# Shaping a minibinder against a Phyllobacterium CdiI protein

The target is a CdiI immunity protein domain-containing protein from Phyllobacterium: MKIPPEFPELCVWFDPQILAVSPEVEDEFDFALKHVTPQQQQVIKHFILDVLENVHDSKELNRIWQGANSNTRFDSDDGIRMYLEEIVRRID

The starting design is a 94-residue minibinder: SRKYPRYTLKVENVTDPLAQPAAVILNIKAKALNQRANFLENAEEEDEEEIKDLEKSYKEKEKDIEEEVEEYREKGVDVTVEVDGGTVTVTVTQ

Predicted starting complex, target first:
């Protein structure tokens, strides 16, 4: 599955160090989403929904998350899926 | 000189609460810019319009980093910028 450039444009902002050094940031998802336009958010939402519906292979799911250019790491596929679901929930 | 230099974030003795966010935020912006540079260098036979859009994005990200550096300097954070060939080193100190 091809990763659109909008995906890492957003996901680079998922970084555990942000919450540690920026106490004014209350929600990592809201903070990240403000760095992309509403149009980019729609591209990202469509991509993530496609991943959640069609990507069942663990190797492919982890390749997609590696393409996110994010410092956030997960110990399981469920962690990745929960994160992707939360991103979609935040995009109208 | 390189058309799409990479930005490397270097951190030296950052214990000041004002400097810690600078180090994290500038590093994230550098990662985003460098990924754009990698796309541009590997876009051998991409659509000319797509390359033009990626170049515009790279320049906007570079400008955003320069503005962020100046904002932290105005807050008293010691940020230096050194250019060496195809690499721009941004150093955050204290």

The binder's first helix lies against a largely hydrophobic patch formed by target residues V12, W13, I18 and V21. Nearby, the target offers the acidic E9 and D15 and the loop residues N69 and N71. Binder positions below are on the first helix unless stated otherwise.

All structures, and all judgments of whether binding rises, falls or holds, are computed rather than measured. Each mutant is compared with the parent sequence, meaning the best design so far, and its substitutions carry forward only if it does better.

## V24I

Binder V24 rests against target Q17, I18 and V21. Would the V24I mutant outcompete the parent sequence for the target?

No, it is predicted to lose by a wide margin. Isoleucine still meets target Q17 and V21 but gives up I18, suggesting that an extra methyl group spoils a close fit.

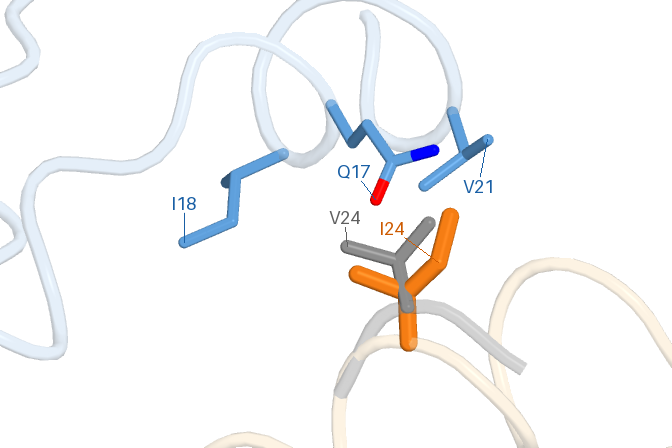
V24I is shown with the old side chain in gray, the new one in orange, and target Q17, I18 and V21 in blue. The close-ups each come from a single predicted structure, whose polar contacts are dashed; the text follows the consensus of the predictions, so the two can differ.

## A32E

Binder A32 only grazes target V12 and N69. Is A32E a gain, a loss or neutral for binding?

It is a predicted loss. The glutamate lies against target V12 and E9, and repulsion from E9 probably outweighs the added contacts, including those of binder I25 with target W13 and binder F39 with target P8.

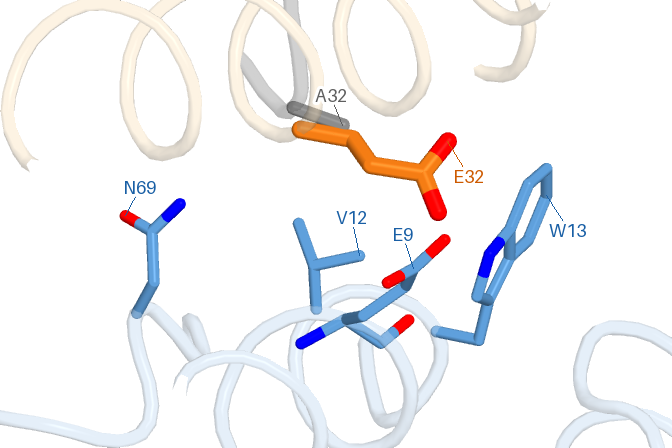
A32E is shown with target E9, V12, W13 and N69.

## K29Q

Binder K29 lies along target W13. Is binding weaker or stronger with K29Q?

Neither: predicted binding is about the same. Glutamine also leans on target W13, so this contact seems not to need a positive charge. The salt bridge from K61, on the binder's second helix, to target E9 disappears without evident net cost.

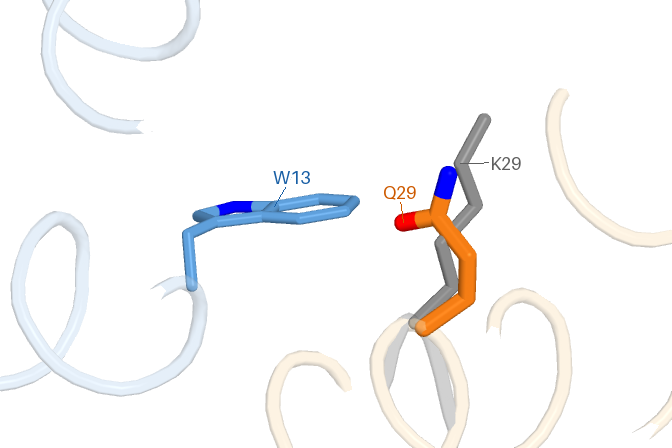
K29Q is shown beside target W13.

## I28F

Binder I28 nestles among target V12, W13, D15 and I18. How does binding shift, if at all, with I28F?

It is predicted to shift sharply downward. No reliable binding arrangement emerges, so the new contacts are unknown. A rigid ring may be too bulky for the space isoleucine fills.

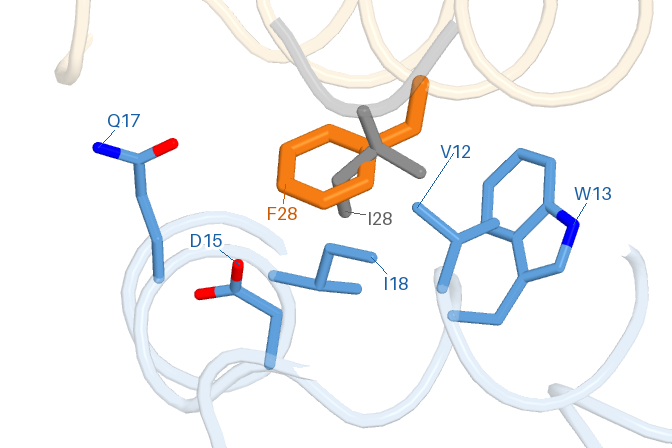
I28F is shown with target V12, W13, D15, Q17 and I18.

## Q20R and A32T

Binder Q20 contacts target V21, while binder A32 brushes target V12 and N69. Would a mutant with Q20R and A32T outcompete the parent sequence?

No, it would be expected to lose. Arginine keeps the contact with target V21, threonine hardly engages target E9 and V12, and binder Q35 stops packing against target N69. A β-branched threonine may suit the helix less well than alanine, but either substitution could be responsible.

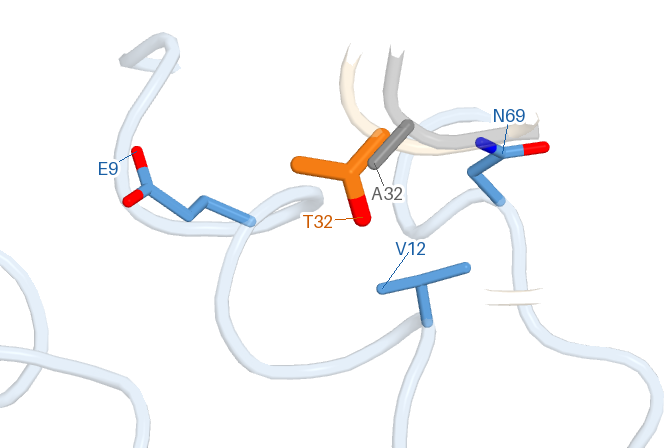
A32T is shown with target E9, V12 and N69.

## I25Y

Binder I25 makes only glancing contact with target W13. Does I25Y count as a gain, a loss or neutral?

It is a predicted gain, and Y25 joins the parent sequence. Tyrosine settles against target W13, I18, V21 and F31 and hydrogen-bonds to target S22. Its ring probably covers hydrophobic surface that isoleucine leaves unused, while its hydroxyl finds a polar partner.

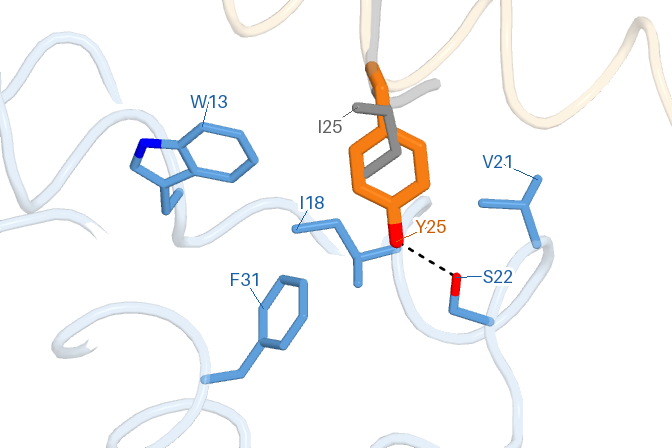
I25Y is shown with target W13, I18, V21, S22 and F31.

## Y25L

Binder Y25 now touches target W13, I18, V21, S22 and F31. Does Y25L make the binder weaker or stronger?

The prediction is much weaker. Leucine merely skims target S22, and binder K31 loses its hydrogen bond to the backbone of target N69. Hydrophobicity alone appears insufficient without tyrosine's reach, ring or hydroxyl.

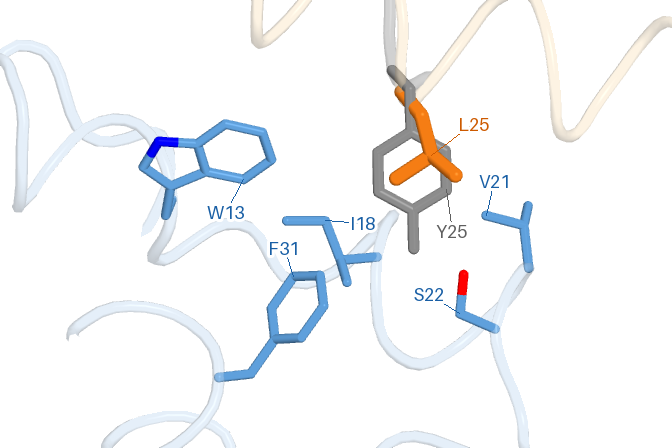
Y25L is shown with target W13, I18, V21, S22 and F31.

## I28Y

Binder I28 still sits among target V12, W13, D15 and I18. Which way, if any, does binding move with I28Y?

Computed binding drops steeply. As with phenylalanine, the binder cannot be placed on the target with confidence. The two results together suggest that this site has no room for an aromatic ring.

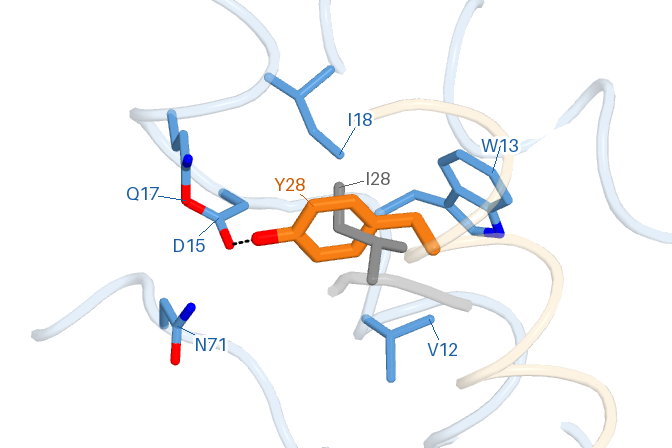
I28Y is shown with target V12, W13, D15, Q17, I18 and N71.

## I28Q

I28Q puts a flexible, polar side chain where the binder's isoleucine meets target V12, W13, D15 and I18. Would this mutant outcompete the parent sequence?

No, it is predicted to fall far behind. Glutamine hydrogen-bonds to target D15 and retains W13 and I18 but loses V12, while binder Y25 slips off target I18. The hydrogen bond probably cannot repay the lost packing and the cost of taking an amide out of water.

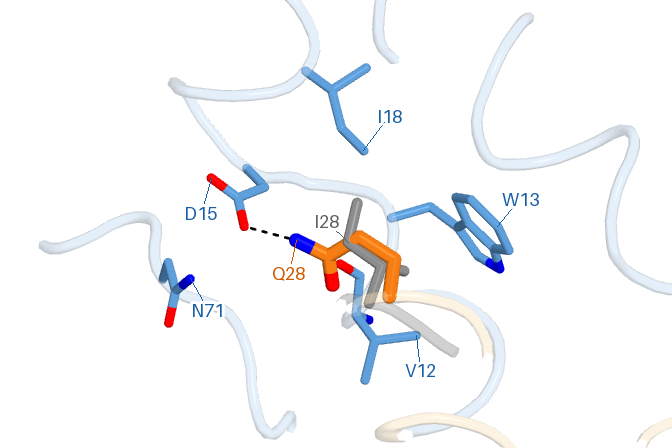
I28Q is shown with target V12, W13, D15, I18 and N71.

## Y25E and K29I

Binder Y25 spans target W13, I18, V21, S22 and F31, and binder K29 shares W13. Are Y25E and K29I together a gain, a loss or neutral?

They are a large predicted loss. Isoleucine keeps the contact with target W13, but glutamate scarcely reaches target W13, I18 and F31. A new salt bridge between binder E50 and target K2 does not compensate. Trading the ring for a charge is the likelier cause, though neither substitution is tested alone.

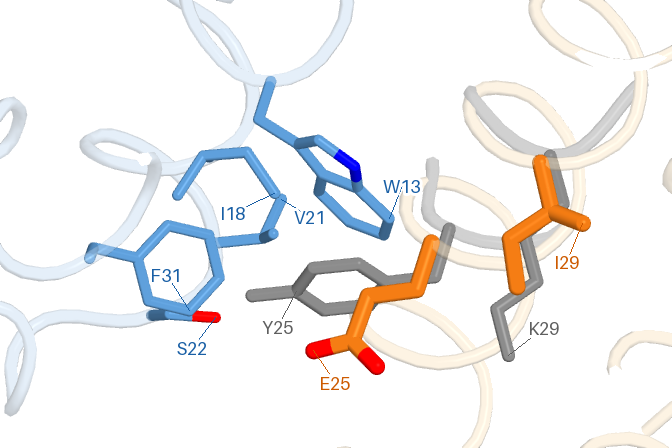
Y25E and K29I are shown with target W13, I18, V21, S22 and F31.

## K29Y and F39V

Binder K29 rests on target W13, and binder F39 on target P5. Is binding weaker or stronger with K29Y and F39V?

Neither: modelled binding stays about level. Tyrosine maintains contact with target W13, while valine only grazes target P5. Both substitutions may matter little here, or their effects may cancel.

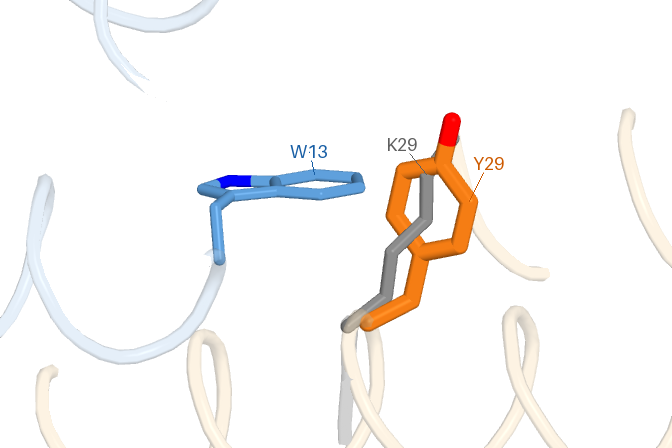
K29Y is shown beside target W13.

## P21D

The binder's P21 sits against the target's V21. How does binding shift, if at all, with P21D?

It is expected to shift far downward. The mutant has no dependable bound structure, so contacts cannot explain the result. One possibility is that a short, charged side chain is poorly tolerated against a nonpolar valine.

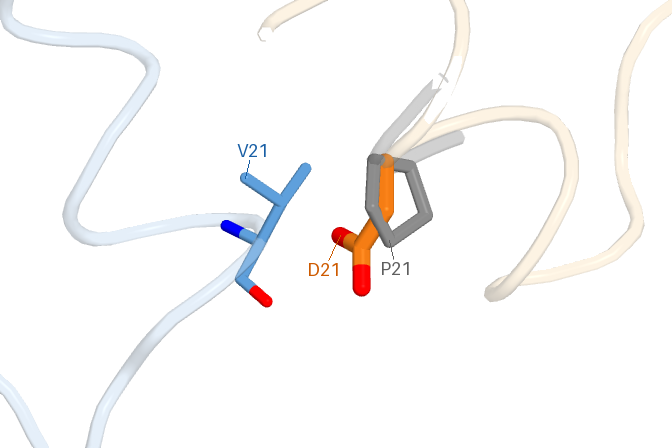
P21D is shown near target V21, with the mutant laid onto the parent sequence's pose.

## Q35S

In the current parent sequence, binder Q35 lies against target P8. Would the Q35S mutant win a competition for the target?

Yes, it is predicted to win, and S35 is carried forward. Serine only lightly touches target P8 and N69, but binder F39 gains contact with target P4. The smaller side chain may let this end of the helix settle closer.

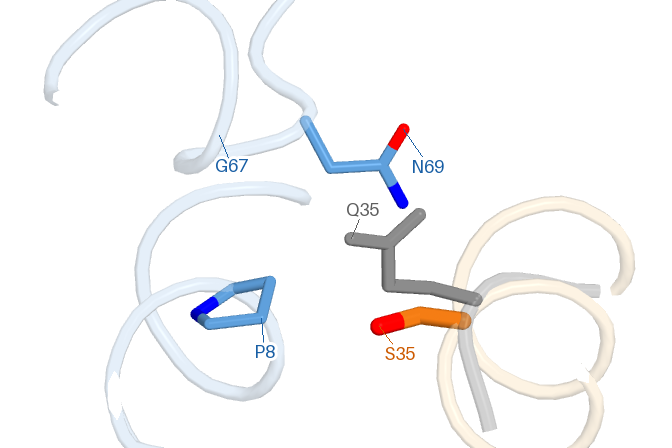
Q35S is shown with target P8, G67 and N69.

## P21L and N42E

Binder P21 contacts target V21, whereas binder N42 has no lasting contact with the target. Do P21L and N42E amount to a gain, a loss or no change?

They give a computed gain, and both enter the parent sequence. Leucine rests on target V21, and glutamate finds no consistent partner. Binder R36 picks up target P5, while binder Y25 loses target V21 and binder K31 loses target V12. Leucine plausibly suits its nonpolar neighbour, but neither substitution can be credited alone.

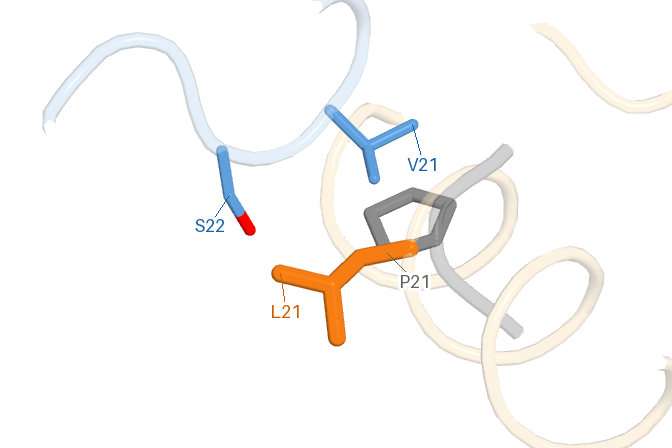
P21L is shown with target V21 and S22.

## Q20K

Binder Q20 now only brushes target V21. Does Q20K leave the binder weaker or stronger?

Neither, according to the prediction. Lysine is just as marginal against target V21, although binder Y25 regains contact with that valine. Position 20 seems to lie at the rim, where a flexible polar side chain contributes little.

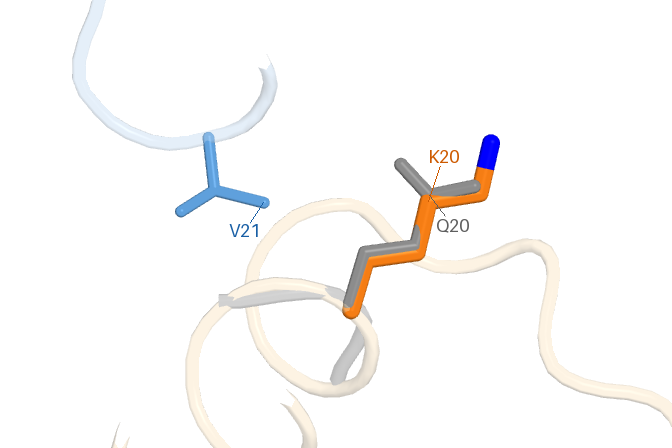
Q20K is shown beside target V21.

## L21E and Y25R

Binder L21 covers target V21, while binder Y25 contacts target W13, I18 and F31 and hydrogen-bonds to S22. Does binding shift with L21E and Y25R?

It is predicted to shift downward. Glutamate hardly meets target V21, and arginine only skims target W13, I18 and F31, without the bond to S22. Both substitutions bring charge to a hydrophobic surface, which probably explains the loss, though their shares are unknown.

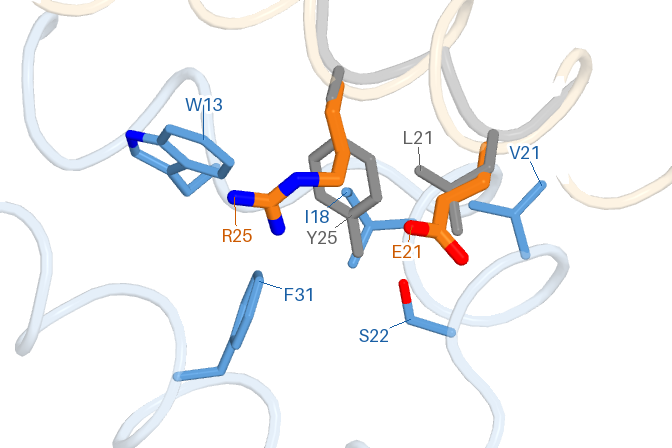
L21E and Y25R are shown with target W13, I18, V21, S22 and F31.

## F39L and K61M

Binder F39 now lies across target I3, P4, P5 and P8, and K61 on the binder's second helix forms a salt bridge with target E9. Would a mutant with F39L and K61M outcompete the parent sequence?

No, it would be expected to lose. Leucine retains only target P5, methionine makes no stable contact, and binder R36 and L54 both come away from target P5. The cost could lie in the lost packing of an aromatic ring against prolines, the lost charge pair, or both.

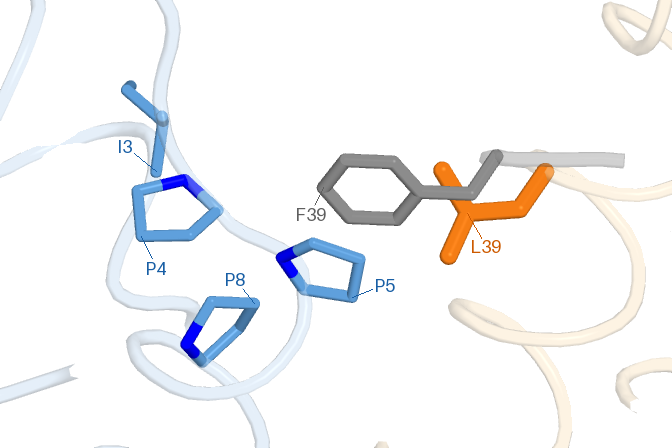
F39L is shown with target I3, P4, P5 and P8.

## V24I and K29V

Binder V24 touches target Q17, I18 and V21, and binder K29 touches target W13. Is combining V24I with K29V a gain, a loss or neutral?

It is a large predicted loss. Isoleucine again misses target I18, while the new valine keeps target W13. Binder R36 loses target P5, and binder K61 loses its salt bridge to target E9. V24I is the likelier cause, since it fares similarly alone in the starting design.

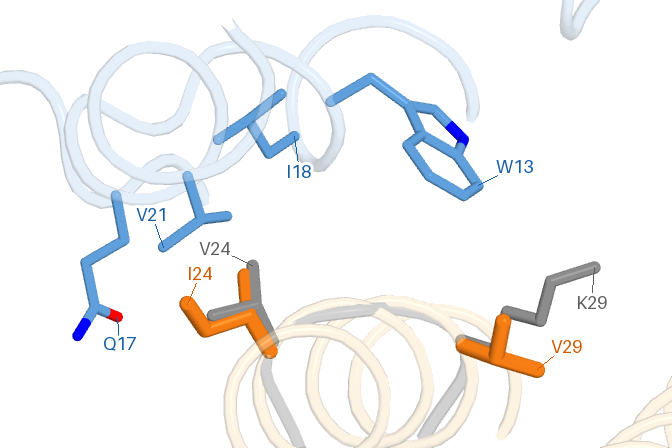
V24I and K29V are shown with target W13, Q17, I18 and V21.

## The resulting design

The best design overall carries P21L, I25Y, Q35S and N42E: SRKYPRYTLKVENVTDPLAQLAAVYLNIKAKALNSRANFLEEAEEEDEEEIKDLEKSYKEKEKDIEEEVEEYREKGVDVTVEVDGGTVTVTVTQ

It is predicted to bind far better than the starting design, and its interface is modelled with confidence.

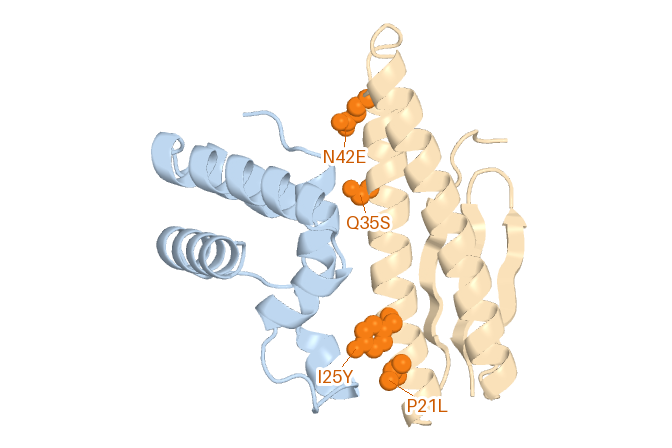
The whole final complex is shown with the target in pale blue, the binder in pale orange, and the side chains that differ from the start as orange spheres.

## What this target wants from a binder

The predictions favor a closely fitted hydrophobic face built on binder positions 24, 25 and 28. Valine suits position 24, where it reaches target I18, and isoleucine suits position 28, among target V12, W13, D15 and I18. At position 25 they favor tyrosine, which covers target W13, I18 and F31 and hydrogen-bonds to S22.

Around this core, they favor a nonpolar residue at binder position 21 and small ones at 32 and 35, namely alanine and serine. The best model also sets binder F39 against the target's N-terminal prolines, hydrogen-bonds binder K31 to target N69 and N71, and pairs binder R36 and K61 with target E9, although no mutant isolates these contributions. Binder positions 20 and 29 appear more permissive.

The predictions argue against isoleucine at binder position 24, aromatic rings or glutamine at 28, and giving up the tyrosine at 25. They also disfavor acidic side chains at 21, beside target V21, and at 32, beside target E9.